The binder covered a mostly helical face of a winged helix DNA-binding domain-containing protein from Sphingomonadaceae, reaching onto a neighboring strand and loops. This surface mixes hydrophobic side chains with charged ones, many of them basic.

Target sequence: MPHRSFARMESCRKLVTMRKTLGDALGYRHCASPIWDMLLELYVAEREKRIVYLWSLCSFANVPFSTACRKVTEMEEIGLVRRNLEHRDRRGVEVTLTDNGEALIASVLDRFAEI

Starting 69-residue minibinder: QKIQTLSIHAGDWTILGLLRGKVIYAYIRKSDGTSRFITQTLDDDDDDDDEYTDDELEIILEVLAYMYA

Co-folded model of the target and the binder:
Amino acid sequence: MPHRSFARMESCRKLVTMRKTLGDALGYRHCASPIWDMLLELYVAEREKRIVYLWSLCSFANVPFSTACRKVTEMEEIGLVRRNLEHRDRRGVEVTLTDNGEALIASVLDRFAEI
Amino acid sequence: QKIQTLSIHAGDWTILGLLRGKVIYAYIRKSDGTSRFITQTLDDDDDDDDEYTDDELEIILEVLAYMYA
Repeated sequence: MPHRSFARMESCRKLVTMRKTLGDALGYRHCASPIWDMLLELYVAEREKRIVYLWSLCSFANVPFSTACRKVTEMEEIGLVRRNLEHRDRRGVEVTLTDNGEALIASVLDRFAEI
Repeated sequence: QKIQTLSIHAGDWTILGLLRGKVIYAYIRKSDGTSRFITQTLDDDDDDDDEYTDDELEIILEVLAYMYA
């Protein structure tokens, strides 16, 4: 049964909306969470079968791009994401969640759904 | 300030980067012979005196190339 997967996606979309609402109201510099925001985008994109390119992900993070680039490096170092360096196309290198990254996001979404 | 340099290959692109202080200079050459030169001041909100690692600089250069290509 895909019941848990459906609930996770519903929770994920609410969290994305809440982040945008908060960022618009306070200004993103006052509530920045670039790693969390990038992980959520990767989770959504996987479900929507969209490719997320490195430059696009860094632009999505709502922080200066050099800060976002450092955060991608950190996420790679702790094993949450990976760059697919073997299959570049015209838009660049793809970034995807690892199994550990997906499990981490899924566990947080499950806990959030209990609220 | 230290000077960091890096050369990366991304598909048909060669990207040569030089970071001096907080300013990055990037030369992007495509296999068809066209090229672009980018100068960009990086965000200075990081008060860590350490330079960017090679991995961080690689990601920065790739992002810049695609943002301005």

All structures and binding outcomes here were computed, not measured. Each candidate added several mutations to the working design, the best so far, and was compared with it, so no outcome isolates one mutation. Mutated residues always belong to the binder, and their contact partners to the target.

## Candidate 1

Per the model, D50->N, D55->E and E62->K probably impaired recognition of the target. D50 and D55 had only grazed the target, but helical E62 had packed on target L54 and V93 and formed a salt bridge with R88. The variant could not be placed reliably, though a lysine facing that arginine plausibly brought repulsion.

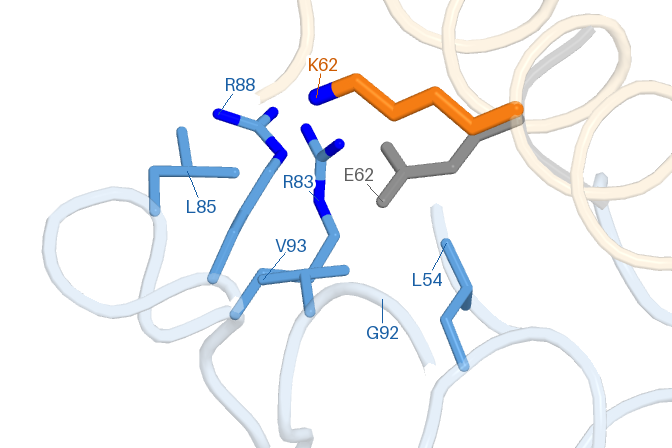
E62->K overlaid on the earlier pose near target L54, R88 and V93, with the old side chain gray, the new one orange and target residues blue. Throughout, dashed lines are the polar contacts of just the one model drawn; only those that persist from model to model count as bonds in the text.

## Candidate 2

In the computational screen, G11->T, D45->E, D55->N and Y66->V were predicted to weaken binding. Only Y66, on the binder's helix, had made substantial contact, lying against target W55, R91 and G92. Valine offers less surface than an aromatic ring, but no dependable pose emerged to test that explanation.

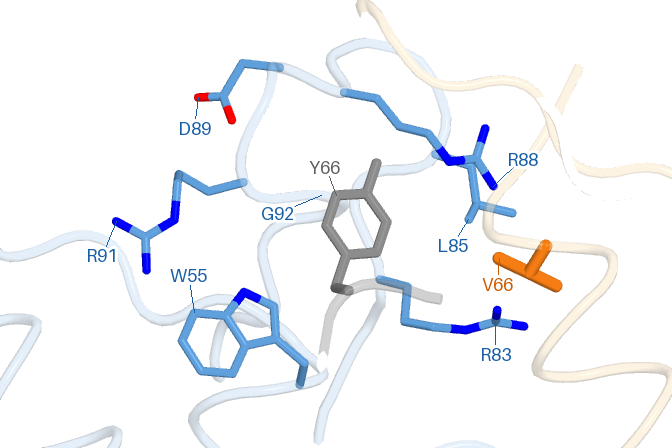
Y66->V overlaid on the earlier pose near target W55, R91 and G92.

## Candidate 3

D48->Y, D55->K, I59->V and E62->Q were a probable improvement in modelled binding. In the binder's acidic loop, Y48 packed on target R70, where aspartate had made no lasting contact. On the helix, K55 packed on T73 and formed a salt bridge with E76, suggesting that a positive charge suited this spot. V59 kept most of isoleucine's packing but lost T73, and Q62 hydrogen-bonded to R83 while giving up the R88 salt bridge. This became the working design.

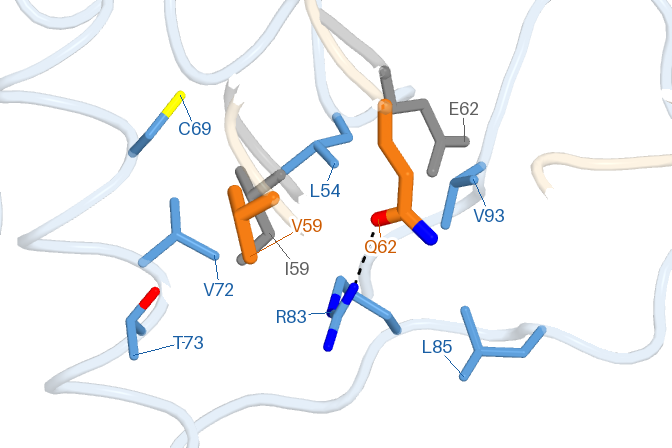
I59->V and E62->Q beside target L54, C69, R83 and V93.

## Candidate 4

In the calculations, A10->V, D43->A and M67->K appeared to boost binding greatly. Loop residue D43 had by now only brushed target P64 and S66, whereas alanine packed on P64 and hydrogen-bonded to S66 through its backbone. V10 remained marginal and K67 had no stable partner.

Elsewhere, binder D47 gained a salt bridge with target K71 and Y48 a hydrogen bond to E74, although the K55 salt bridge lapsed. A better-seated loop may explain the gain. All three mutations were carried forward.

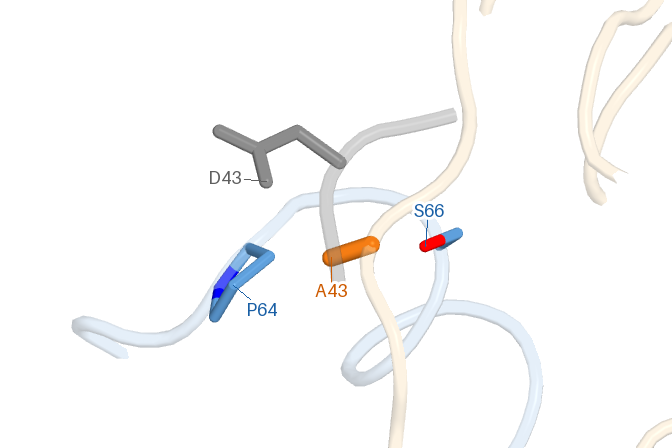
D43->A beside target P64 and S66.

## Candidate 5

The variant with Y48->E, E51->V and Y52->F was predicted to bind far less tightly than the working design. Y48 had packed on target R70 and K71 and hydrogen-bonded to K71 and E74. Glutamate held none of these contacts, and binder D47 also lost its salt bridge. V51 kept its backbone bond to R70 and F52 still packed there, making the missing Y48 the likeliest cause.

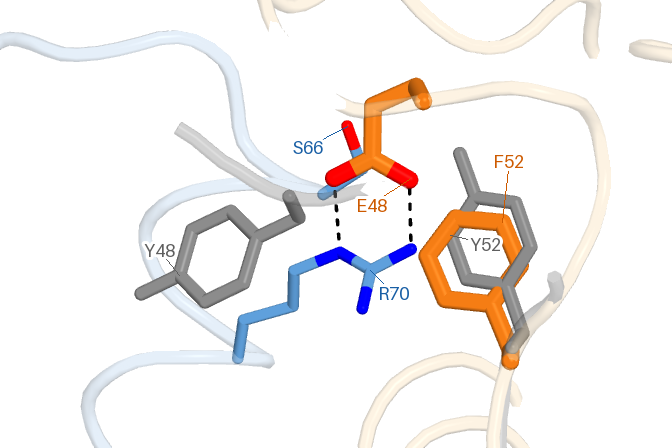
Y48->E and Y52->F near target S66 and R70, with the old binder overlaid on the new pose.

## Candidate 6

L42->K, K55->R, E56->V and E58->M probably made a much worse binder, by the model's estimate. Helical E56 and E58 had formed salt bridges with target R70 and R83, which neutral replacements cannot do. L42 had rested on F65 and S66, and K55 on T73. The new arrangement was unresolved, but removing acids that faced arginines was plausibly costly.

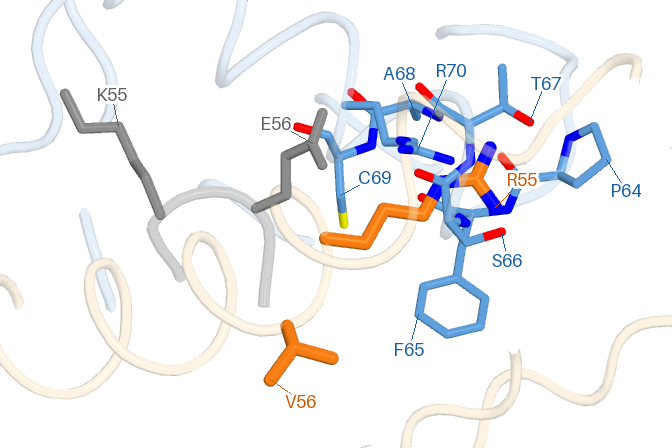
K55->R and E56->V overlaid on the earlier pose near target C69 and R70.

## Candidate 7

The model suggested that G11->D, K55->N, V59->W and L64->F severely impaired recognition. On the binder's helix, V59 had nestled against target L54, C69 and R83, and L64 against F65. Aromatic replacements may have been too bulky, though the complex was too uncertain to show this.

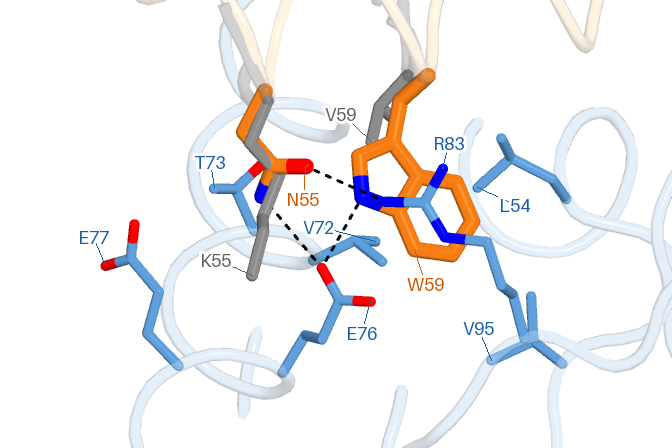
V59->W and K55->N near target L54, T73, E76 and R83.

## Candidate 8

The screen predicted weaker binding for L42->F, D47->E, Y48->W and K55->I. The pose shifted: W48 lay on target F65 and S66 instead of R70 and K71, and E47 left K71 for P64 and S66. F42 kept only F65, while I55 stayed on T73. The new contacts apparently did not repay the loop's lost polar bonds to K71 and E74.

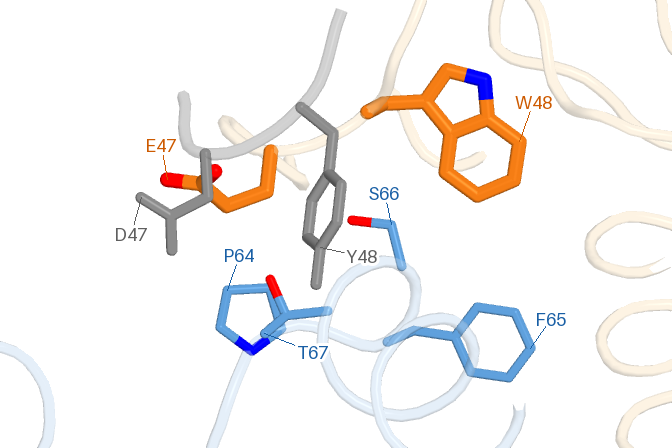
Y48->W and D47->E near target P64, F65 and S66, with the old binder overlaid on the new pose.

## Candidate 9

Y48->Q, E56->Q and I60->R were a probable large setback for predicted binding. They removed the ring lying on target R70 and K71, neutralized an acid paired with R70, and put a charge where isoleucine had packed on F65 and C69. Any could have hurt, and no trustworthy pose was available to distinguish them.

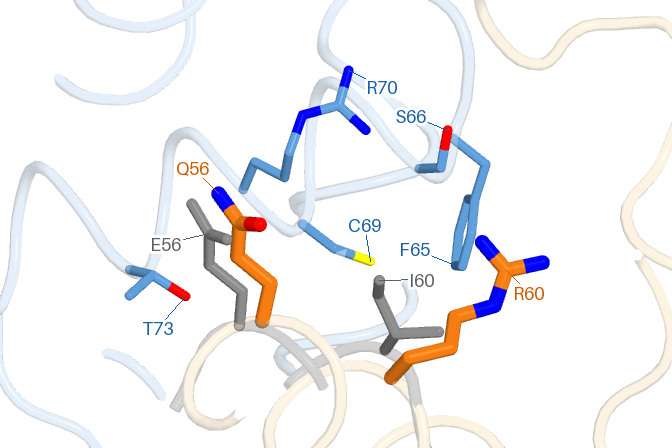
I60->R and E56->Q near target F65, C69 and R70.

## Candidate 10

Computationally, D12->E, I15->V, Q40->V and V63->A appeared to boost binding. Helical A63 kept valine's packing on target L54, W55 and F65 but lost C69. Strand residue V40 skimmed F65, while E12 and V15 had no regular partners. Binder K55 regained its salt bridge with target E76, and K67 now packed on W55. The smaller alanine may have let the helix settle differently. This became the working design.

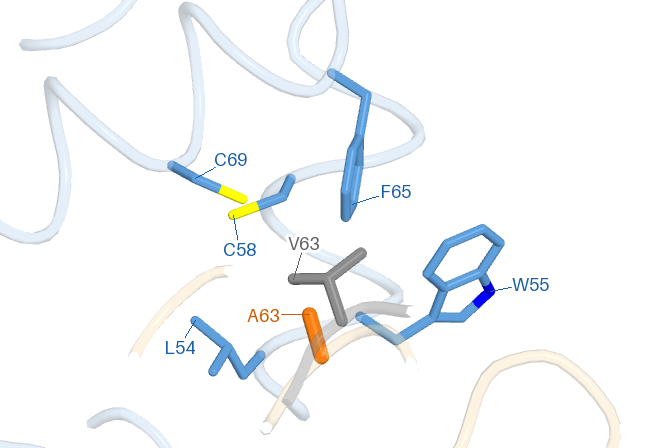
V63->A beside target L54, W55, F65 and C69.

## Candidate 11

With E56->D, Q62->E and A63->F, the modelled complex was much less tight. D56 kept the salt bridge with target R70, and E62 formed one with R83. F63 reached C58 and C69 but left L54, while binder A43 and D49 lost backbone hydrogen bonds. The ring may have displaced the binder despite touching more of the target.

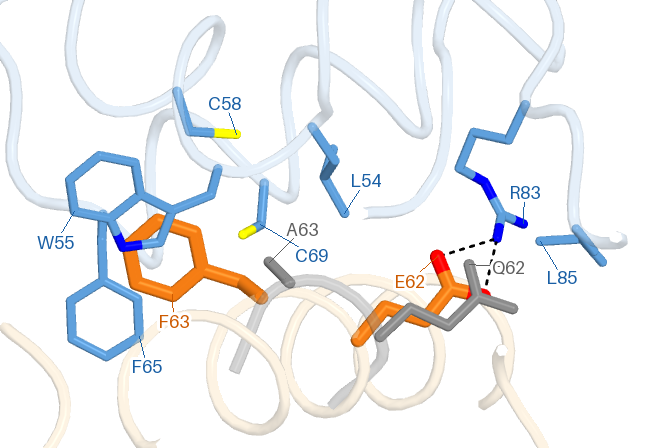
A63->F and Q62->E near target L54, W55, F65 and R83.

## Candidate 12

E56->M, I60->Y, Y66->V and K67->R probably gave a far worse binder in the calculations. M56 still packed on target R70 and T73 but lost the salt bridge. Y60 spread from C69 onto F65 and S66, while V66 and R67 kept their predecessors' partners. The binder's loop lost bonds to R70, K71 and E74, suggesting that added packing could not replace polar anchoring.

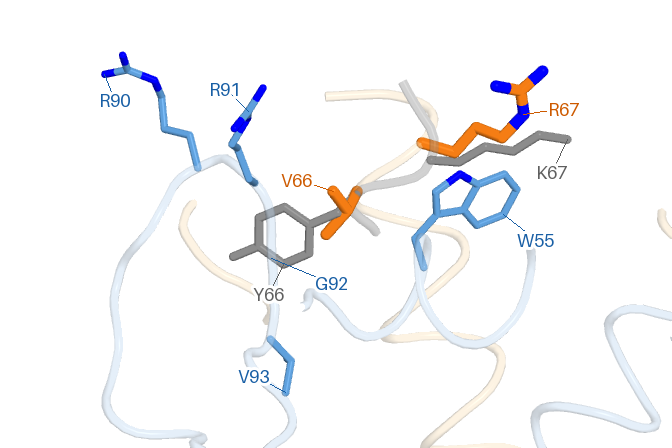
Y66->V and K67->R beside target W55, R91 and G92.

## Candidate 13

According to the model, L42->F, E56->D, I60->N and A63->I probably damaged recognition badly. I60 had covered target C69, and A63 had fitted against L54, W55 and F65. Making one polar and the other larger could have spoiled the hydrophobic fit, but the binder's placement was uncertain.

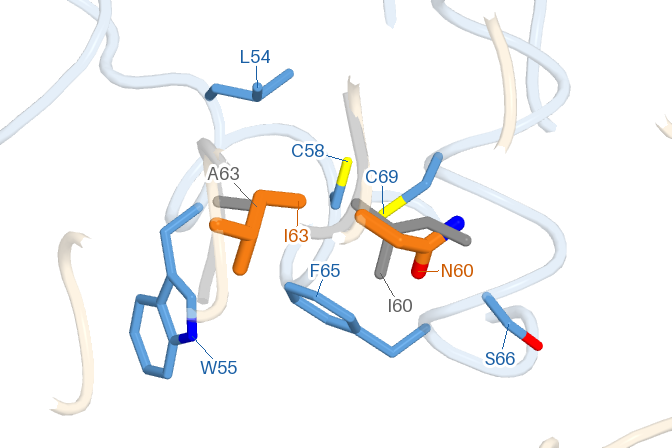
A63->I and I60->N near target L54, W55, F65 and C69.

## Candidate 14

In the screen, L42->E, E56->L and A63->L were predicted to weaken binding sharply. They charged a loop residue that had packed on target S66, removed an acid paired with R70, and enlarged position 63 again. No convincing complex emerged, so crowding and lost charge pairing remained conjectures.

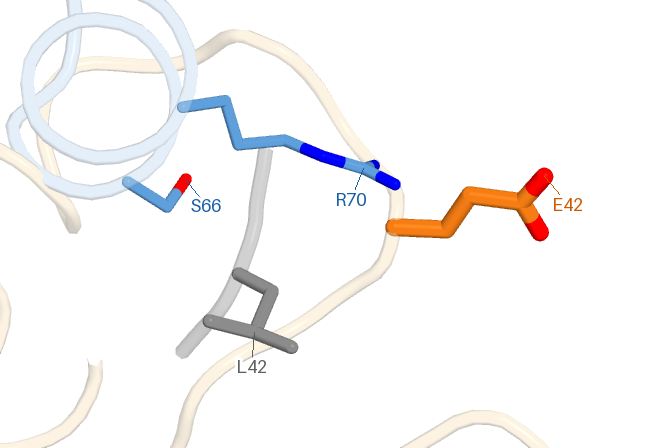
L42->E overlaid on the earlier pose near target S66 and R70.

## Candidate 15

E51->Q, E58->D, V59->I and K67->V amounted to a probable major impairment in computed binding. Shortening E58 may have strained its salt bridge with target R83, and valine may not have reached W55 as K67 had. Isoleucine had been accommodated at 59 in the starting design. Without a credible pose, the loss went largely unexplained.

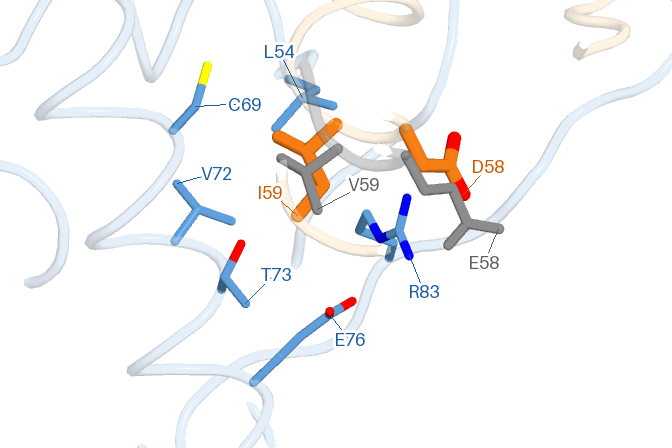
V59->I and E58->D near target L54, C69 and R83.

## Candidate 16

In the predictions, V10->A, V40->A, D49->Y and E58->Q appeared to compromise binding heavily. The alanines lost slight contacts with target V93 and F65. Y49 packed on R70 in place of a backbone hydrogen bond, and Q58 reduced the R83 salt bridge to a hydrogen bond. Losing negative charge beside these arginines probably mattered.

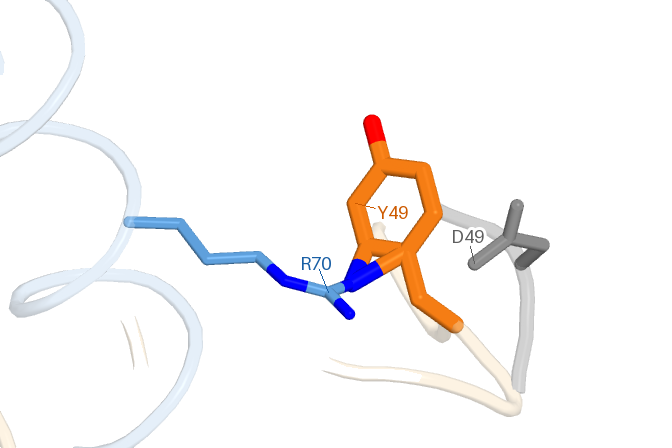
D49->Y beside target R70, with the old binder overlaid on the new pose.

## Candidate 17

The variant carrying V40->L, D49->P, K55->E and A63->L was expected to bind far less tightly. K55 had paired with target E76 and packed on E77, both of which could repel glutamate. Proline would constrain the loop at R70, and leucine could crowd the hydrophobic patch. The model found no reliable arrangement to confirm these ideas.

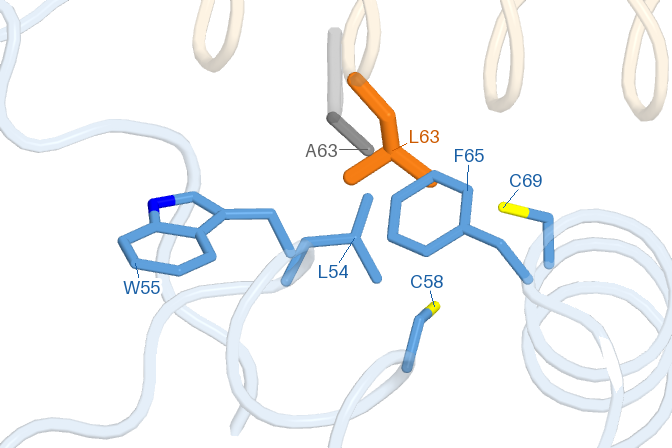
A63->L near target L54, W55 and F65.

## Candidate 18

E56->D, Q62->D and Y66->D probably made a worse binder, as modelled. D56 retained target R70, and D62 formed salt bridges with R83 and R88. D66 left R91, packed on W55 and hydrogen-bonded to the backbone of L54, W55 and V93. Binder D45 and D49 lost hydrogen bonds, however, and stripping water from the new carboxylates may have offset their gains.

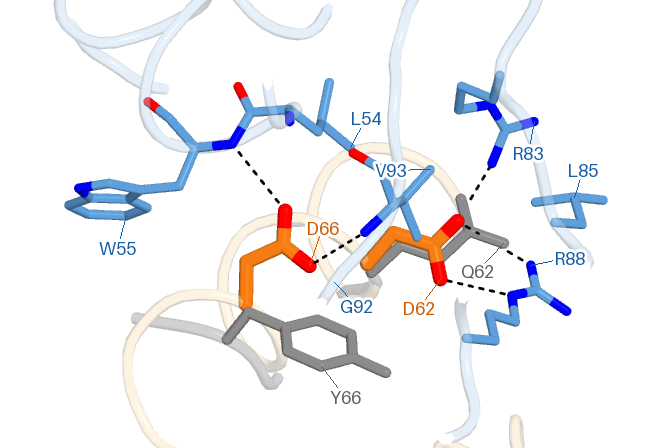
Y66->D and Q62->D near target W55, R83, R88 and V93.

## Candidate 19

Per the model, V40->S, L42->H, D45->S and D47->N probably impaired recognition greatly. H42 still packed on target S66, but S40 left F65, S45 lost the hydrogen bond to T67, and N47 traded the K71 salt bridge for packing on R70. Binder Y48 also lost its packing and its bond to E74, suggesting that the loop's contacts depended on one another.

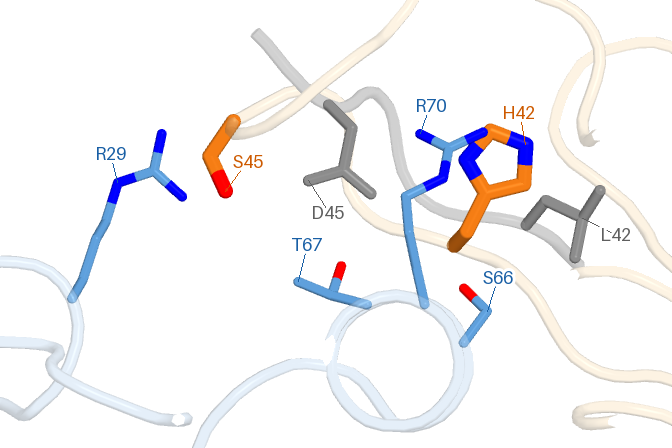
L42->H and D45->S near target S66, T67 and R70.

## What the target wants

Candidate 10 was the best overall, predicted to bind far better than the start, with a confidently modelled interface. It combined the mutations of candidates 3, 4 and 10.

Final sequence: QKIQTLSIHVGEWTVLGLLRGKVIYAYIRKSDGTSRFITVTLADDDDYDDEYTDKELEVILQALAYKYA

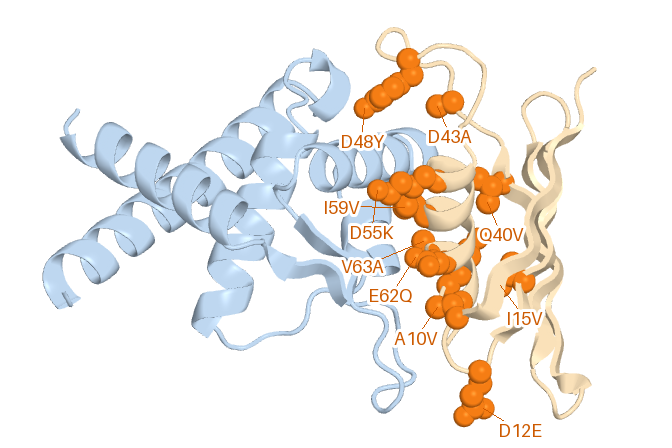
The whole final complex, with the target pale blue, the binder pale orange and side chains that differ from the start as orange spheres.

With the caveat that mutations always came in groups, the predictions favored a binder helix with compact hydrophobic side chains, V59, I60 and A63, against target L54, W55, F65 and C69, flanked by binder L64 and Y66. Around these, they favored glutamates at 56 and 58 facing target R70 and R83, lysine at 55 facing E76, and neutral glutamine at 62.

In the binder's loop, they favored alanine at 43 against target P64, aspartates at 45, 47 and 49 along T67, K71 and R70, and tyrosine at 48 spanning R70, K71 and E74. They disfavored bulky residues at 59 and 63, polar or aromatic replacements at 60, neutralizing the acids at 56 and 58, and gaining contacts at the expense of the loop's hold.